Our target is the MIB/HERC2 domain of the E3 ubiquitin-protein ligase mib1 from Xenopus laevis: SKKITARGIFAGARVVRGVDWQWEDQDGGNGRRGKVTEIQDWSASSPHSAAYVLWDNGAKNLYRVGFEGMSDLKCVQDA

Our starting binder is an antibody Fv: VH: EVQLVQSGAEVKKPGASVKVSCKASGYNFKAWMMYWVRQAPGQGLEWIGEIIPIIGKANFNEKFKSRATLTVDTSTSTAYLELSSLRSEDTAVYYCARDSSLYYWGQGTLVTVSS VL: DIQMTQSPSSLSASVGDRVTITCKASQNIFDDLAWFQQKPGKAPKGLIRSAGSLASGVPSRFSGSGSGTDFTLTISSLQPEDFATYYCQQIYGLPDTFGQGTKVEIK

Modelled complex:
Amino acid sequence: SKKITARGIFAGARVVRGVDWQWEDQDGGNGRRGKVTEIQDWSASSPHSAAYVLWDNGAKNLYRVGFEGMSDLKCVQDA
Amino acid sequence: EVQLVQSGAEVKKPGASVKVSCKASGYNFKAWMMYWVRQAPGQGLEWIGEIIPIIGKANFNEKFKSRATLTVDTSTSTAYLELSSLRSEDTAVYYCARDSSLYYWGQGTLVTVSS
Amino acid sequence: DIQMTQSPSSLSASVGDRVTITCKASQNIFDDLAWFQQKPGKAPKGLIRSAGSLASGVPSRFSGSGSGTDFTLTISSLQPEDFATYYCQQIYGLPDTFGQGTKVEIK
């Protein structure tokens, strides 16, 4: 099933860190890319507000994409 | 300087529970996912699950989902794995590892389950 | 669950030999595969991420290749410190799963 956050992030999306990023160098550095593998809830009261990302460097974490208005990620297109 | 220091070896009887601790230092504990993996004697590695410390949310290998609990105490930078209803096949070394598990593993905790 | 099958289960080799270990995934995992080294009594140590990206501090004699379902770890000239057990791990899908391991022993 296809879930989309309020920020337009969806499973399969290619992403980089967004404006609210506070996750150090988990992504491997600014401009480094990852893949959203699943849309999740950051909390029970905030459905479809988070994205699980597998970064190209192999790291994984859950990031805010709508929770409290935060944008930890933004979509990118492959050039 | 990232260090993960685990609690000591445990001997348990079948049906009991065990709680293994993993104290982290040298990095921002809340920001990095913590993994749990085990290795039975003479066997390969098995992923138990992972926890996101800032929100306390865990993902589990289905095999362990009914018996495993992952928690964190962010005030002490410590992660915990609790495994209940122990069986002899749960005898293993249990490891914690920080996200990007390539470099940062705990020293392991031997849990022996015997009657 | 995605199954990871390593081959061979063990091998004997001499210092200086070229060693090749393979790992097969039960479905397409793209390049979301890591390789680990483990010596007796020690925690695993990461070698390769994303099928072919060498981790920091890992000697260049280690290399990884492959994508999709078939992956290879190569040690171009085996050294005494390379006698260990090697595991692959897929990180494409939950649960994360490991190959059964390949033990590399002195001939």

I label binder residues HC or LC for the heavy or light chain, numbered sequentially along each, and leave target residues unlabelled. Every structure and binding effect here is computed, not measured.

The site is a set of strands carrying K35, Y52, L54 and K60, bordered by loops carrying W23, E24, W42, D56 and N57. The heavy chain sits against the two tryptophans, E24 and Y52, while the light chain covers K35, L54, D56 and N57. Both reach K60. Each candidate is built on the running best, initially this design.

We begin with LC S50→D in CDR-L2, where the serine hydrogen-bonds to the backbone of D56. This variant is predicted to bind the target worse. The aspartate still rests against D56, but the hydrogen bond is gone. Trading a hydroxyl for a negative charge beside another acid probably explains the cost. We keep the serine.

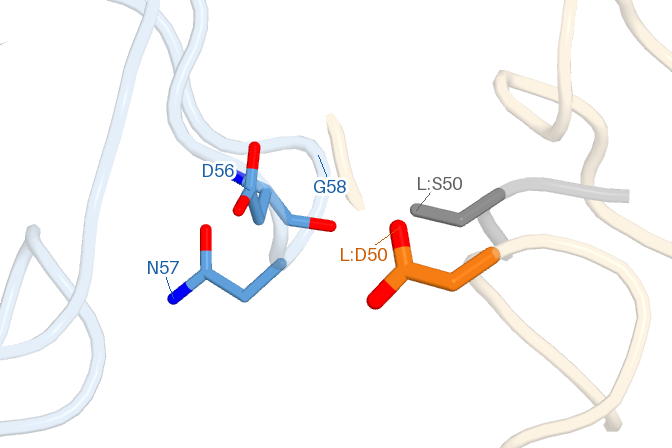
LC S50→D beside D56, N57 and G58, with the old side chain gray, the new one orange and target residues blue. The close-ups each come from a single predicted structure, whose polar contacts are dashed; the discussion ignores those that don't recur across predictions.

Next come HC N59→T and LC D96→G. The asparagine, in CDR-H2, only grazes Y52, while the aspartate, in CDR-L3, forms a salt bridge with K60. Here's my read on the pair: a large predicted loss in affinity. No reliable pose emerges, so I can't describe new contacts. I suspect the missing salt bridge, though neither change is tested alone. Both are dropped.

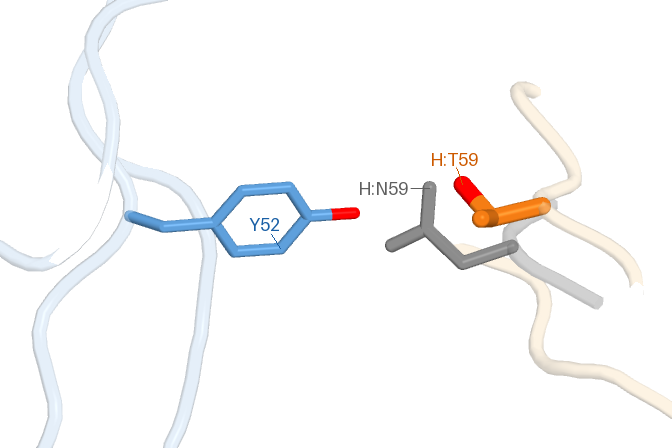
HC N59→T, shown with Y52.

Now take HC W32→Q in CDR-H1. The tryptophan hydrogen-bonds to E24 and lies against E24 and Q26. Carrying glutamine, the binder is expected to be severely impaired relative to the running best, and it cannot be placed with confidence. Glutamine can still make hydrogen bonds, so my inference is that this loop needs the broad face of a ring. We discard the change.

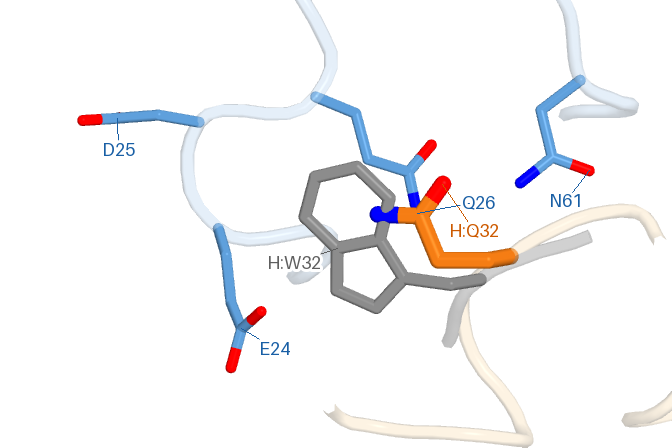
HC W32→Q with E24, D25, Q26 and N61.

This candidate combines HC I52→L, HC K57→V, LC D32→H and LC L94→Q. In CDR-H2, HC I52 contacts L62 and HC K57 hydrogen-bonds to Q40. LC D32, in CDR-L1, forms a salt bridge with K35 and touches L54, and LC L94, in CDR-L3, brushes K60. For modelled binding, the combination is harmful. HC L52 only skims N61 and L62, HC V57 has no lasting contact, LC H32 keeps just L54, and LC Q94 stays marginal. HC N28 also loses its hydrogen bond to E24. The lost polar pairings may be responsible, but I can't single out one change. None is kept.

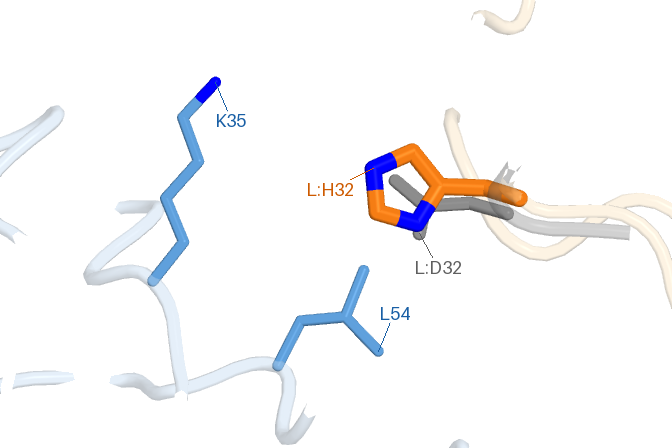
LC D32→H with K35 and L54.

Back in CDR-H1, we try HC A31→I with HC W32→Y. The alanine touches W23 while its backbone hydrogen-bonds to Q26 and N61, and the tryptophan holds E24 and Q26. In this variant, the computed bond with the target is stronger than in the running best. HC I31 keeps those contacts and adds E24, while HC Y32 preserves the E24 hydrogen bond and the Q26 packing. Elsewhere, HC S100 and HC S101 settle against K60 and A59 respectively, and HC N28 gives up its bond to E24. Plausibly isoleucine fills more space while tyrosine still supplies a ring. Both go forward and share the credit.

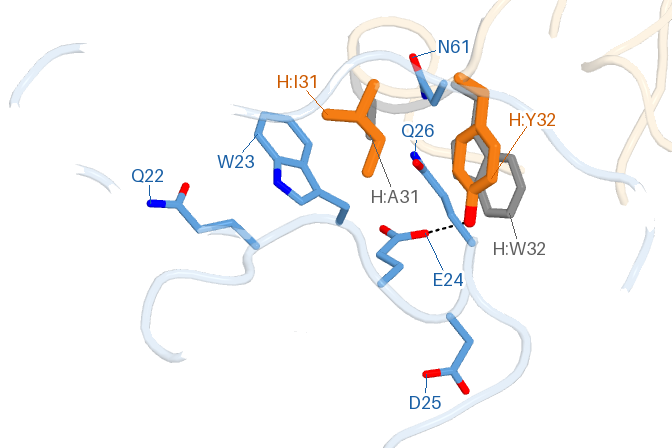
HC A31→I and HC W32→Y with W23, E24, Q26 and N61.

On to CDR-H3 and HC D99→Q, where the aspartate makes only glancing contact with A59. The variant is predicted to bind better. Glutamine lies along A59 and K60 and hydrogen-bonds to the backbone of G58 and K60, taking over from HC S100. HC Y35 gains a hydrogen bond to K60, and HC S101 now meets N57. An amide can donate to exposed backbone carbonyls, which may help in this setting. This becomes the running best.

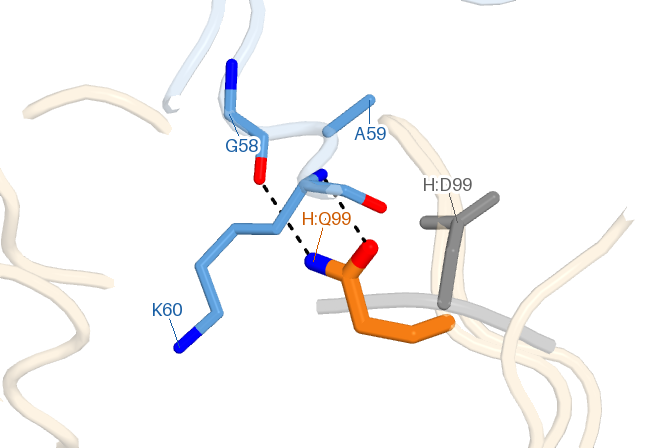
HC D99→Q with G58, A59 and K60.

Consider HC N28→T with HC M33→I, both in CDR-H1. The asparagine now hardly reaches E24, and the methionine leans on Y52. My read of the prediction: probably no real difference. Threonine hydrogen-bonds to E24, isoleucine touches both Y52 and N61, and HC K57 trades packing against L62 for a hydrogen bond to Q40. The added contacts bring no clear gain, so the running best stands.

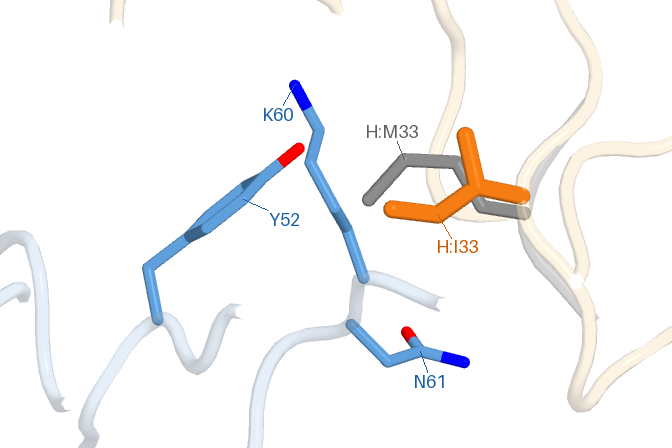
HC M33→I with Y52, K60 and N61.

What about HC M33→I alone, replacing that same neighbour of Y52? Carrying it, the binder is essentially unchanged in computed binding. Isoleucine again adds N61, and HC K57 makes the same trade. Either hydrophobic side chain seems adequate for covering Y52, and we don't adopt the change here.

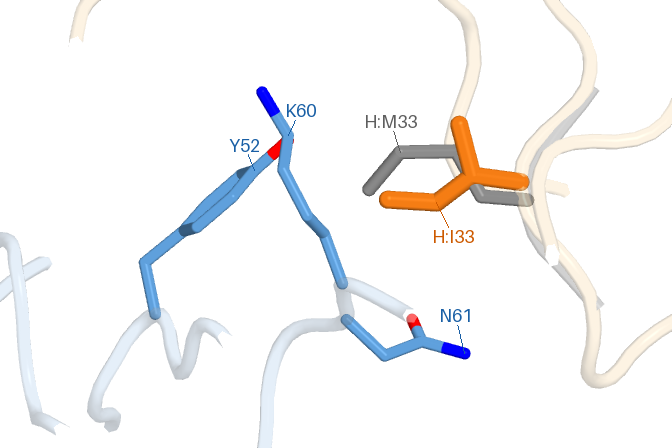
HC M33→I beside Y52, K60 and N61.

In CDR-L3, LC L94→I replaces a leucine that lightly brushes Y52 and K60. For predicted binding, this is inconsequential. The isoleucine finds no stable contact, and presumably there is little to lose. The running best stays.

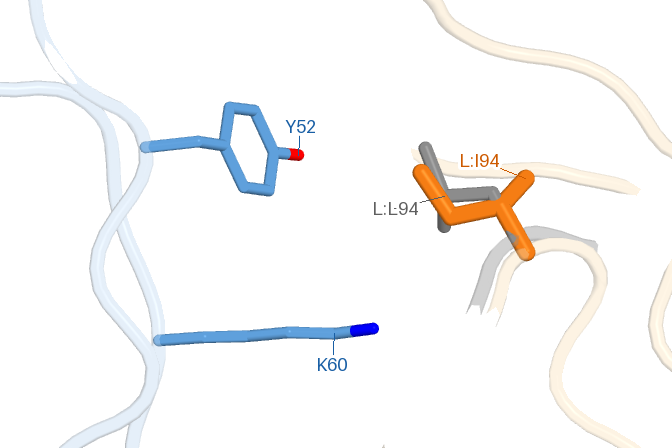
LC L94→I with Y52 and K60.

Then we have HC N28→T by itself, at the fringe of E24. In this variant, the modelled bond with the target is about as strong as in the running best. Threonine hydrogen-bonds to E24, but HC Y35 loses its bond to K60, and packing against L62 and N57 slips elsewhere. These effects may cancel. We keep the asparagine.

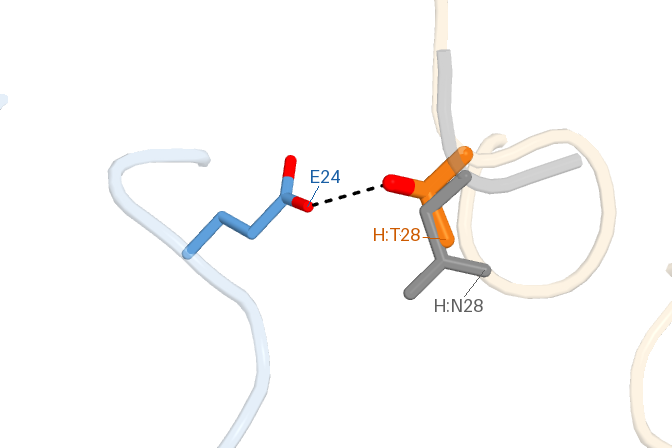
HC N28→T with E24.

LC Y92→H changes a CDR-L3 tyrosine that just skims K35 and L54. The variant is expected to bind about equally. Histidine is similarly peripheral, grazing K35 and T37, which suggests that neither ring contributes much. Tyrosine stays.

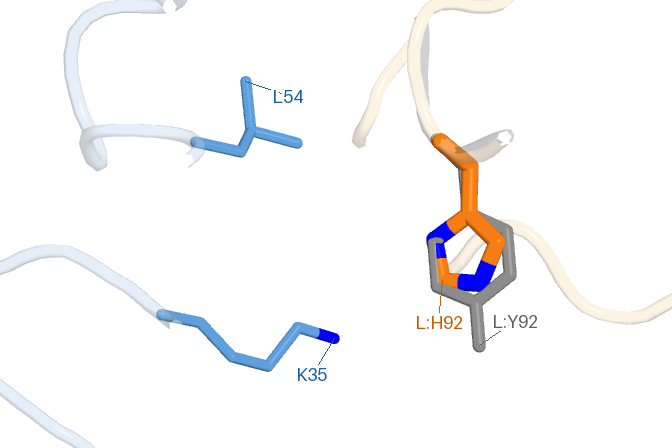
LC Y92→H with K35 and L54.

Now we combine HC M33→I, HC S101→A, LC L94→I and LC P95→I. Beforehand, the methionine touches Y52, the serine touches N57, the leucine brushes Y52 and K60, and the proline has no persistent contact. Here's my read: a predicted gain in affinity. HC I33 meets Y52, K60 and N61, and HC A101 keeps N57. LC I94 now nestles against E38 and Y52, and the backbone of LC G93 hydrogen-bonds to K60, though LC I95 stays off the target. Notice that HC I33 and LC I94 each make no clear difference alone. Perhaps removing the proline lets CDR-L3 settle differently, but no candidate isolates that. All four go forward.

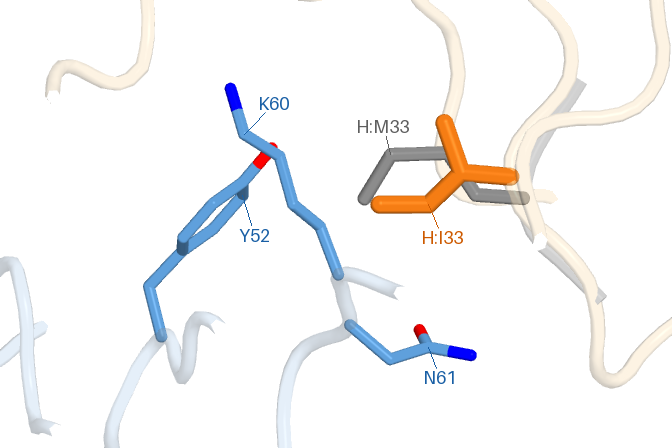
HC M33→I, shown with Y52, K60 and N61.

The next set is HC N28→M, HC I55→L, HC S100→R and HC A101→T. The isoleucine rests on W42 and the alanine on N57, while the asparagine grazes E24 and the serine grazes G58 and A59. Carrying these, the binder is greatly impaired in predicted binding relative to the running best. There is no trustworthy pose to explain why. Arginine might crowd the strand or be repelled by K60, but that is a guess. We drop the set.

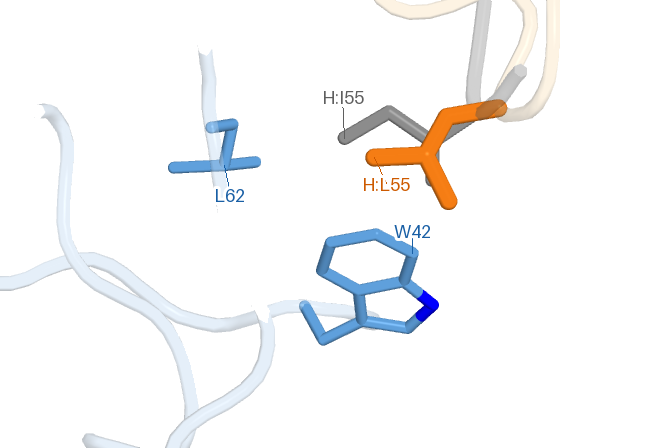
HC I55→L with W42 and L62.

Here HC Q99→D restores the original aspartate, alongside the framework change LC R49→N. The glutamine bonds to the backbone of G58 and K60, and the arginine lies against N57 and bonds to its backbone. For computed binding, the pair makes little difference. Aspartate now packs against A59 and K60 and retains the K60 backbone bond, while LC N49 scarcely reaches N57 and HC A101 loses it. The contacts don't explain why those losses are tolerated, and glutamine's advantage may depend on its surroundings. The running best stands.

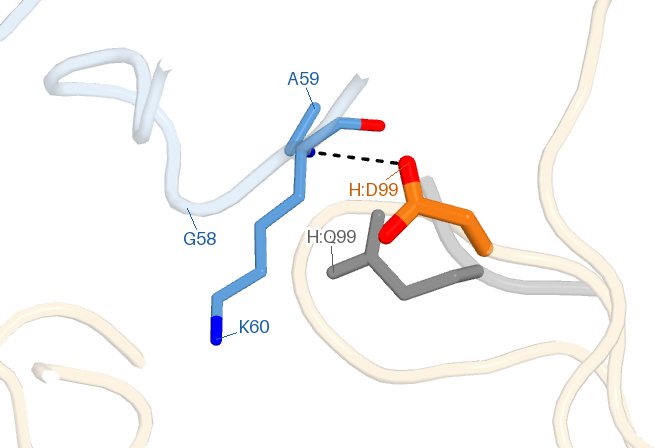
HC Q99→D with G58, A59 and K60.

Take HC I31→Y, HC I52→V, HC S100→E and LC I94→W together. HC I31 contacts W23 and E24, HC I52 contacts L62, HC S100 skims G58 and A59, and LC I94 sits against E38 and Y52. In this variant, the modelled bond is weaker than in the running best. Tyrosine and valine preserve their positions' contacts, glutamate only grazes G58, and tryptophan finds no steady partner. The K35 salt bridge and the N57 backbone bond also disappear. The bulkier residues may shift the light chain, though I can't assign the blame. None is kept.

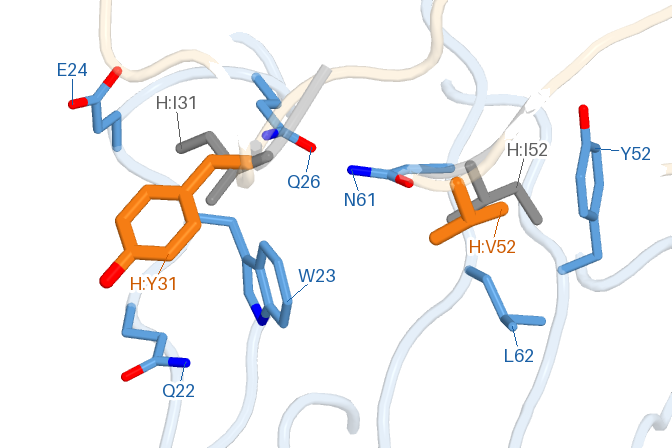
HC I31→Y and HC I52→V with W23, E24, Q26, N61 and L62.

Now consider HC I55→P with LC I94→G. The first isoleucine covers W42, and the second E38 and Y52. This variant is predicted to bind far worse. Proline still touches W42 and adds L62, but glycine loses hold of the target, and LC I91 loses its backbone hydrogen bond to K60. A loosened CDR-L3 is a plausible cause, although proline could also strain CDR-H2. We keep both isoleucines.

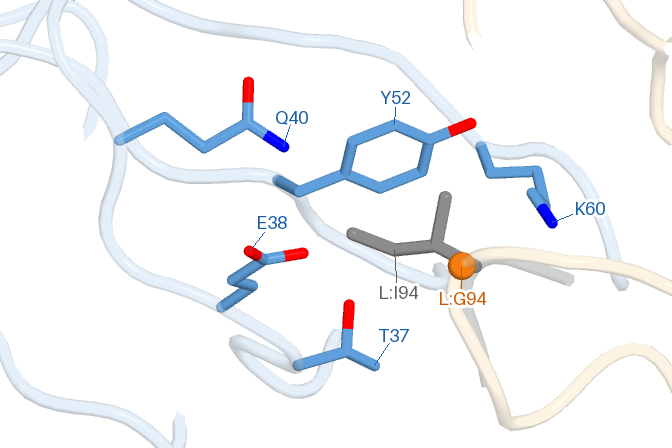
LC I94→G with E38, Y52 and K60.

So the overall best carries HC A31→I, HC W32→Y, HC M33→I, HC D99→Q, HC S101→A, LC L94→I and LC P95→I. It has a confidently modelled interface and is predicted to bind far better than the start.

Here is its sequence: VH: EVQLVQSGAEVKKPGASVKVSCKASGYNFKIYIMYWVRQAPGQGLEWIGEIIPIIGKANFNEKFKSRATLTVDTSTSTAYLELSSLRSEDTAVYYCARQSALYYWGQGTLVTVSS VL: DIQMTQSPSSLSASVGDRVTITCKASQNIFDDLAWFQQKPGKAPKGLIRSAGSLASGVPSRFSGSGSGTDFTLTISSLQPEDFATYYCQQIYGIIDTFGQGTKVEIK

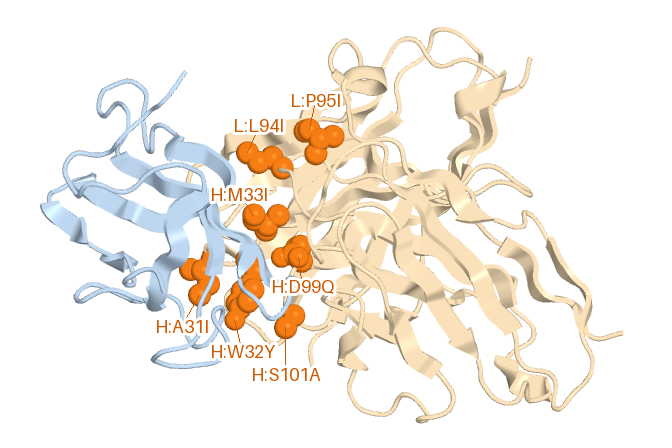
The final complex, with the target pale blue, the binder pale orange and side chains that differ from the start as orange spheres.

What does this target want? Along the W23 to Q26 loop, the predictions favor isoleucine at HC 31 together with a hydrogen-bonding aromatic ring at HC 32. They favor hydrophobic cover for Y52 from HC 33 and LC 94, and for L62, W23 and W42 from the isoleucines at HC 52, 54 and 55.

Around that packing, the favored design keeps acids at LC 32 and LC 96, facing K35 and K60. It meets the target's backbone with a small hydroxyl at LC 50 and glutamine at HC 99, although aspartate can serve at HC 99 in a different context. HC 28 and LC 92 tolerate the modest swaps tried alone.

The predictions argue against an acid beside D56 and against losing the ring at HC 32. Less directly, because those changes come in groups, they also disfavor removing the salt bridges, putting large charged residues at HC 100, and placing glycine or tryptophan at LC 94.